The target was the phosphopantetheinyl transferase (holo-ACP synthase) of Desulfosalsimonas propionicica: MPAVGNDVVDLWADGACGKSRDKRFVCRVLTASEQNRLAESQNPDACLWAMWAAKEAAYKAVSRIFPDISAWPGRYETVFDQAGPARQCAGTVSTPQGAVRMHLDWDENRVHCLGLIGSAGLWQDVTADVLEPAVDVHPEIQPSAKQLSAAARTAAAAAIALHTGLPHALVKIERSRVCQRSAPPVVQINGIEEKIPVSLSHHGRFAAFAFLAPLQAQFAAMCS

The starting binder was a nanobody: QVQLVETGGGLVQTGGSLRLSCKASGRTISTYIMGWFRQAPGKERDFVAKIGAGAGSTTYADSVKGRFTISRDNASNMVYLLMNNLKPEDTAVYYCAALGRSRGPLGFRLFRFYWGQGTQVTVSS

Predicted complex (target, then binder):
């Protein structure tokens, strides 16, 4: 079953800047090979948070298929392919249930990782974005976590509607509680749960989403 | 990176007309799906119209069919929404949106989604 996950980290949020120097945290969340990669990095905070975002994205993807998989970061190992010059790279994350394909992009302010379960060709059916939503007309006010979550849901639903040609009012992204935790988000169209893999994330100033859907109107069958 | 700026909003009487414009910059948008959404006070953002890439087919929300027309001018990187026979229910902030493939050095492409900042349309009774 194809699946997608994503995670965004604001490099300047409280608790993020300087975290690569926290040896207890690094030892708890990174494998030995990841610690070696961190030690050789010219930008240790970005490197740490890239590996963290990759593990989170992989967990979100794999937990759709295996809801009981461990979330412990030490059970996930990120391997980056050769870093390109354009602030992007591919790679994989090893998980207890197999490897997840990874795409990472970054700038000075944030890292964003996508995780994909399925063939490499499925990357062309992924839609994703990172948003920096305005809270008000006053630029000094940072959005709340609820505002960021709503922005991610709204943008993902709008992108699905634009992608498919379906009325946006019929596209909802919902969660429910399962086993004392929030369930992963699901796409509903006209009240019917659809098998469109979707992932939401927010941190600091940023919201993000990813979904996996072919460009063609596979969703036109929803009206029949 | 694509940046979208909407213009043409304003106050208009019931039955009136407005034409919204969306200027895209940063990239040529001829290969992008373009759309208009709107957000009324207290409501979530809602789909209005889309136009496909290239010669592009159009799709409209039922509430605006026959009254609104989406069009694009790929040479000027513009998308338009002509709104006729406006009703108080059409009062909203209108947003331009774009969906297209990114290009990157890794040899694969994925879709990216962009919003404009919005333009206010107010229809008085």

The site had two adjoining parts. On a helical face running from target Thr154 to Ala169, the nanobody gathered Ile33, Phe37, Lys50, Leu99 and Phe113 around target Leu162. Beside it, the binder's CDR3 loop lay across strands bearing target His103, Leu114 and Val126 to Ala128, and reached nearby Trp123 and Gln124. Numbering is sequential along each chain and follows no antibody scheme. Structures and binding outcomes alike were computed rather than measured, reflecting a model's assessment of each variant's interface.

The first trial made the change L110W in CDR3, where the leucine rested against target His103, Leu114 and Val126. It was predicted to destabilize the complex greatly. The variant could not be placed reliably, so its contacts were unknown, but the large indole may have needed more room than these strands offered.

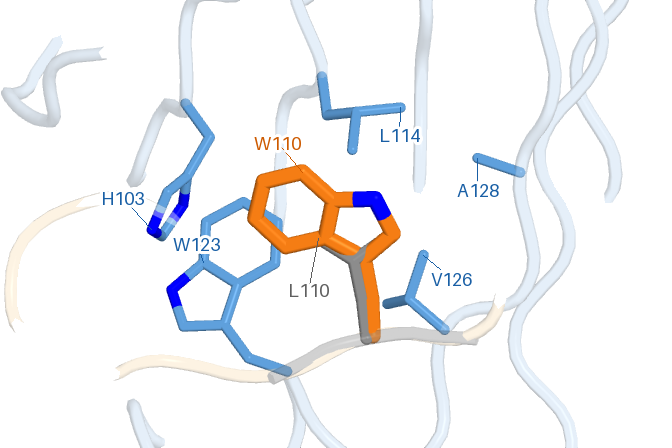
L110W is shown near target His103, Leu114 and Val126, with the old side chain in gray, the new one in orange and target residues in blue. Here and below, any dashes link polar atoms that lie close in one sampled model; the text follows the consensus of the predictions, so the two can differ.

Next came F111L. Binder Phe111 hydrogen-bonded through its backbone to the backbone of target Val126 and Ala128, while its ring met Thr127, His163 and Leu215. The variant was expected to be a much weaker binder than the parent, the best design so far. No dependable pose emerged. Leucine has the same backbone groups, which suggests that a broad aromatic side chain was needed to hold this stretch against the target strand.

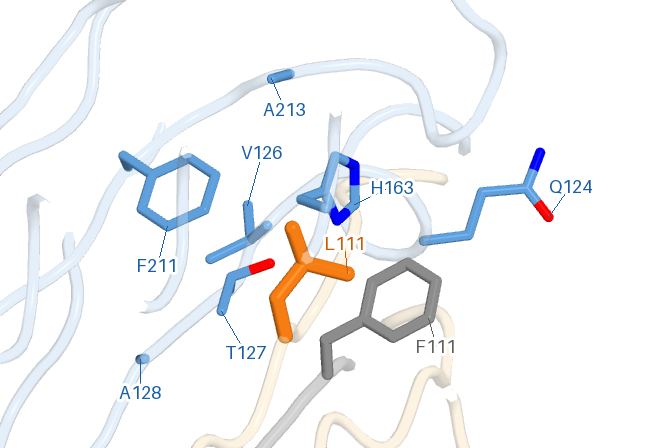
F111L is laid onto the parent's pose beside target Val126, Thr127, Ala128 and His163.

A98S added a hydroxyl at the base of CDR3, where the alanine only grazed target Leu162. The prediction was a less stable complex, with the nanobody's placement uncertain. So marginal a contact did not explain the loss, although a polar group might have disturbed the packing beneath the loop.

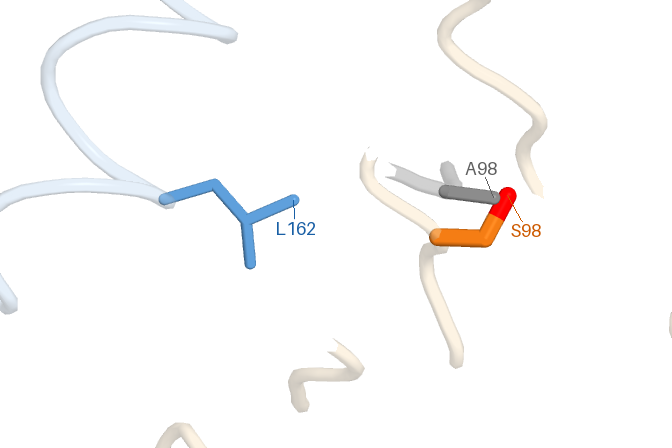
A98S is shown with target Leu162.

In CDR1, I33T replaced an isoleucine that leaned on target Leu162. A far weaker binder was expected, and the model offered no trustworthy arrangement of the two proteins. Threonine keeps the branched shape but is shorter and more polar, so it probably covered the target leucine less well.

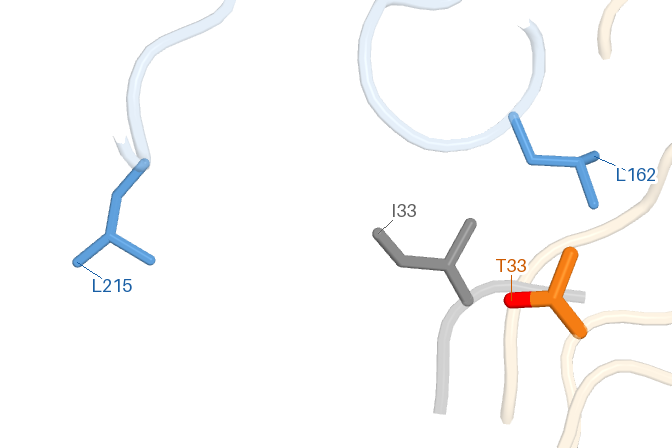
I33T appears alongside target Leu162 and Leu215.

F113S removed a CDR3 ring that lay over Ala158, Ala159 and Leu162 of the target helix. This change was predicted to destabilize the complex, and it left the binding mode unresolved. Small alanines leave a shallow nonpolar surface that a ring can cover, and serine was probably too short and polar to do so.

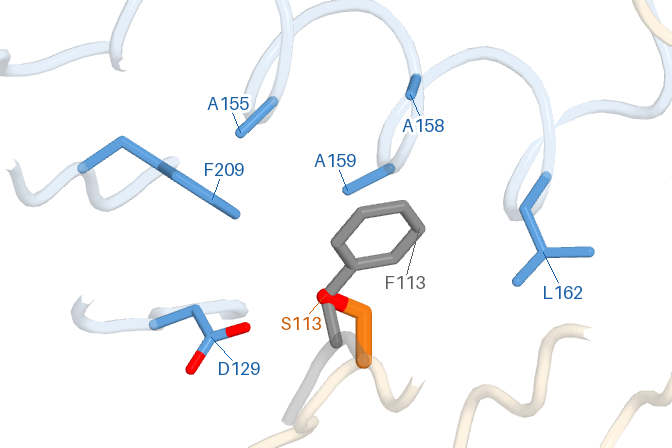
F113S is shown against target Ala155, Ala158, Ala159 and Leu162.

F113D put a carboxylate in place of the same ring, opposite the same helical patch. The variant was expected to bind much more weakly than the parent, and it too lacked a reliable pose. Besides losing the ring, it would presumably have paid to strip water from a charge facing nonpolar side chains.

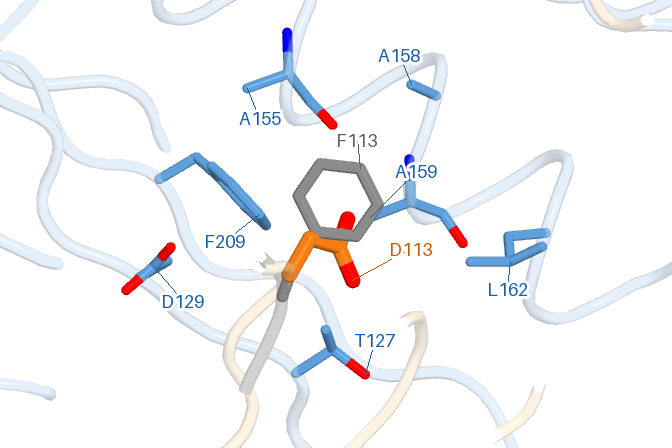
F113D is overlaid on the parent's pose near target Asp129, Ala158, Ala159 and Leu162.

Earlier in CDR3, F108I changed a phenylalanine that touched target His103 and Trp123. It was predicted to stabilize the complex, and the variant became the parent. Ile108 stayed against Trp123, although it made no steady contact with His103 in this structure. The contacts alone did not account for the gain, but a compact, branched side chain may have sat more comfortably beside the target's rings.

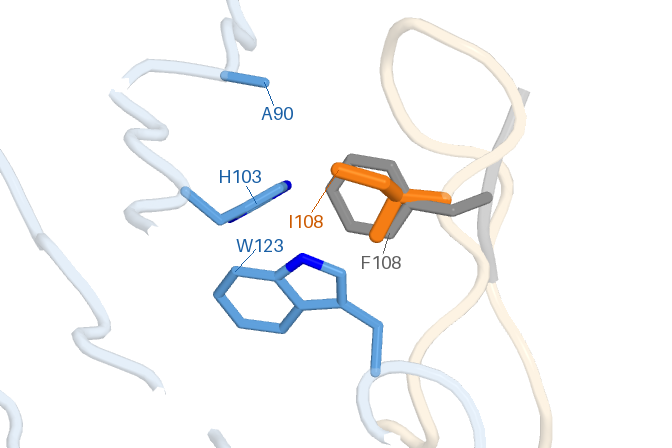
F108I is shown among target Ala90, His103 and Trp123.

R101L replaced a CDR3 arginine that lay against target Gln124 and hydrogen-bonded to its backbone. The result was expected to be a much weaker binder. Leu101 found no lasting partner, and the nanobody shifted. Binder Arg109 now bonded to the Gln124 backbone, while Leu106 and Ile108 reached target Trp123 and His103, but contacts with target Gln88, Cys89 and His163 were lost. The arginine's long, hydrogen-bonding side chain had probably helped fix the loop in place.

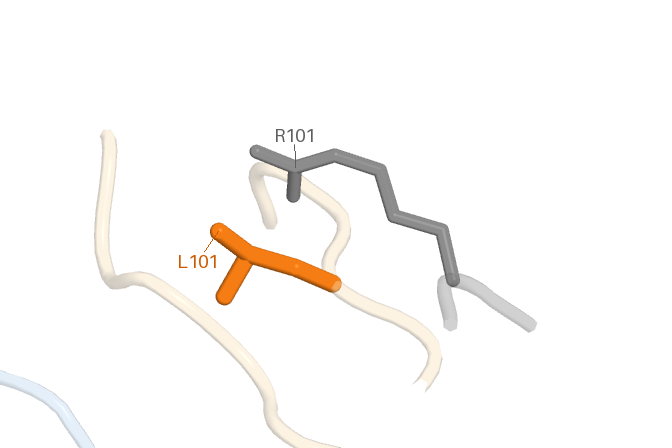
R101L is shown with the parent laid onto the new pose and no target residue near enough to draw.

F111W enlarged the ring that met target Thr127, His163 and Leu215. The complex was predicted to be more stable, and the change was carried forward with F108I. Trp111 kept the backbone pairing and the contacts with Thr127 and His163, traded Leu215 for packing against Val126, and added a hydrogen bond to the backbone of target Gln124. Its indole has an NH donor that phenylalanine and leucine lack, and this, together with the wider surface, likely explained the gain.

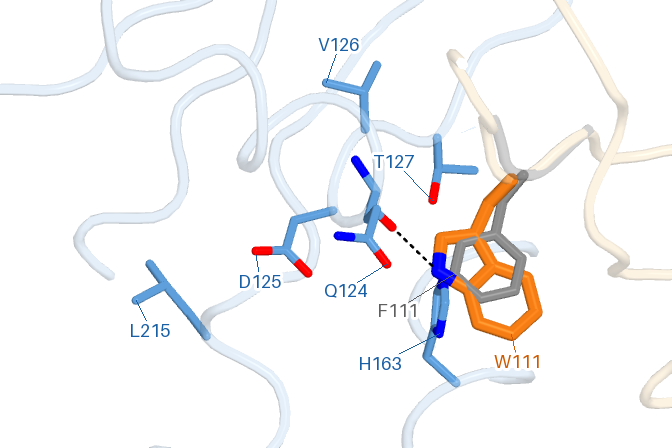
F111W appears with target Gln124, Val126, Thr127, His163 and Leu215.

I108F then restored the starting residue at a position where the parent's isoleucine now touched both His103 and Trp123 of the target. The reversal was predicted to destabilize the complex severely, and no credible pose remained. Isoleucine was thus favored with either phenylalanine or tryptophan at binder position 111, perhaps because a ring at 108 crowded the loop.

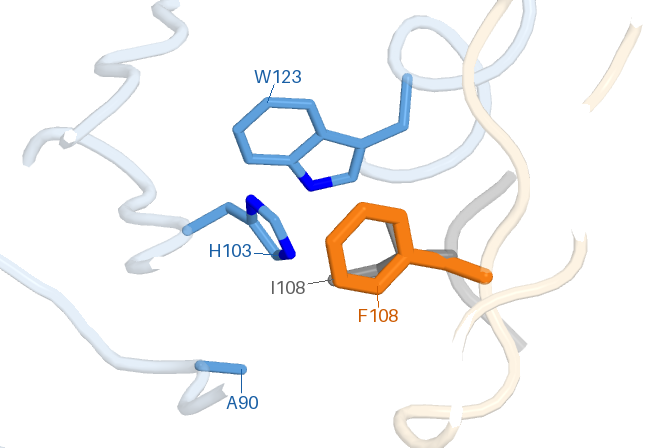
I108F is shown beside target Ala90, His103 and Trp123.

G104V gave a side chain to a CDR3 glycine that only brushed target Pro85, Gln88 and His103. Much weaker binding was expected. Val104 made only a glancing contact with Gln88. Binder Phe113 gained target Phe209, but Arg103 lost its backbone hydrogen bond to target Gln88, Pro105 left target Cys89, and Thr59 left target Gly165. Glycine can take backbone angles that valine resists, so the change may have bent the loop away from its neighbors.

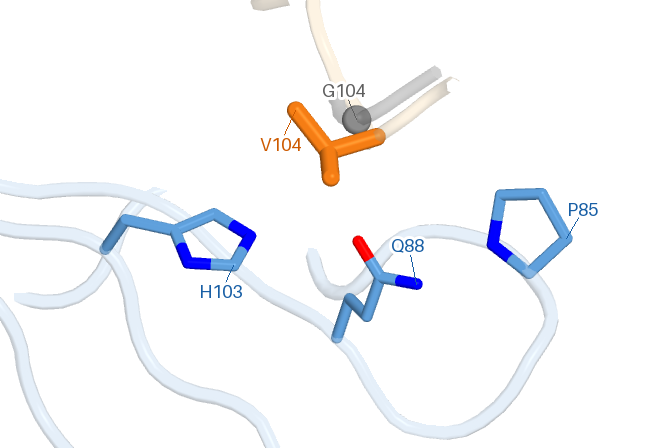
G104V is shown near target Pro85, Gln88 and His103.

F113Y added a hydroxyl to the ring that, in this parent, covered target Ala155, Ala158, Ala159 and Leu162. It was predicted to be strongly destabilizing, and the variant could not be positioned with confidence. Taken with serine and aspartate, tyrosine suggested that this patch tolerated polar groups poorly, even when the ring was retained.

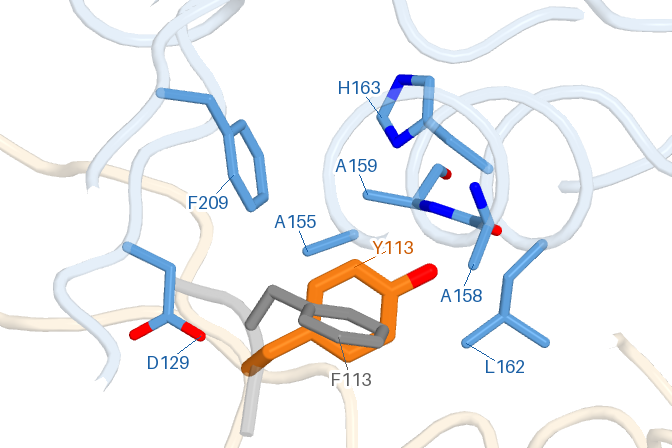
F113Y faces target Ala155, Ala158, Ala159, Leu162 and Phe209.

L110Y changed the leucine that now sat among target His103, Leu114, Trp123 and Val126. This variant was expected to be a far weaker binder. Tyr110 hydrogen-bonded to His103 and touched Ala128, but the pose moved. Although new contacts formed elsewhere, binder Phe37 came off target Leu162, and binder Lys50 lost its bond to that residue's backbone and its contact with Gly165. Satisfying the hydroxyl may have drawn the nanobody out of register with the helix.

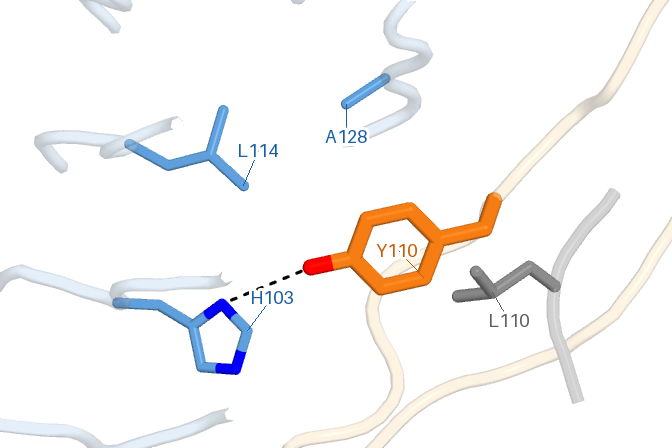
L110Y is shown with target His103, Leu114 and Ala128, with the parent laid onto the new pose.

L110F placed a plain phenyl ring where that leucine met target His103, Leu114, Trp123 and Val126. The change was predicted to stabilize the complex and was kept. Phe110 held on to His103, Leu114 and Val126 and exchanged Trp123 for Ala128. Binder Phe113 gained a backbone hydrogen bond with target Ala128, while Thr59 and Trp111 lost their packing against target Gly165 and Val126, respectively. Phenylalanine probably filled the space better than leucine, without the bulk of tryptophan or the hydroxyl of tyrosine.

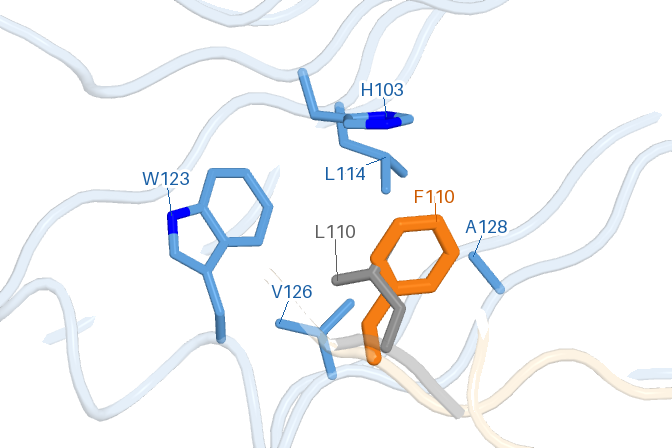
L110F appears among target His103, Leu114, Trp123, Val126 and Ala128.

The best design combined F108I, L110F and F111W, and was expected to be a much stronger binder than the starting nanobody: QVQLVETGGGLVQTGGSLRLSCKASGRTISTYIMGWFRQAPGKERDFVAKIGAGAGSTTYADSVKGRFTISRDNASNMVYLLMNNLKPEDTAVYYCAALGRSRGPLGIRFWRFYWGQGTQVTVSS

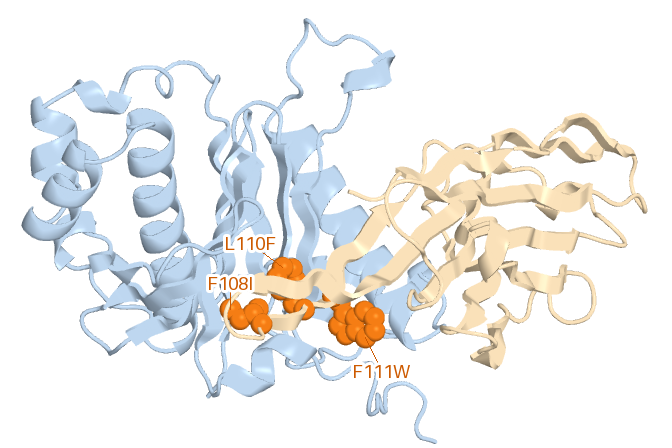
The whole final complex is shown with the target in pale blue, the binder in pale orange, and the side chains changed by F108I, L110F and F111W as orange spheres.

The final interface was modelled with confidence, and the predictions favored a CDR3 that paired its backbone with target Val126 and Ala128 while presenting closely fitted hydrophobic side chains. On the binder, that meant a compact isoleucine at 108 beside target Trp123, phenylalanine at 110 over target His103 and Leu114, and tryptophan at 111 to combine packing with a hydrogen bond to target Gln124. Around target Leu162, they favored keeping binder Ile33, Ala98 and Phe113 nonpolar. Binder Arg101 and Gly104 were also worth retaining, probably as a tether and a flexible turn. The changes to avoid were hydroxyls or charge against the nonpolar helical patch, tyrosine or tryptophan at 110, a return to phenylalanine at 108, and loss of the ring at 111.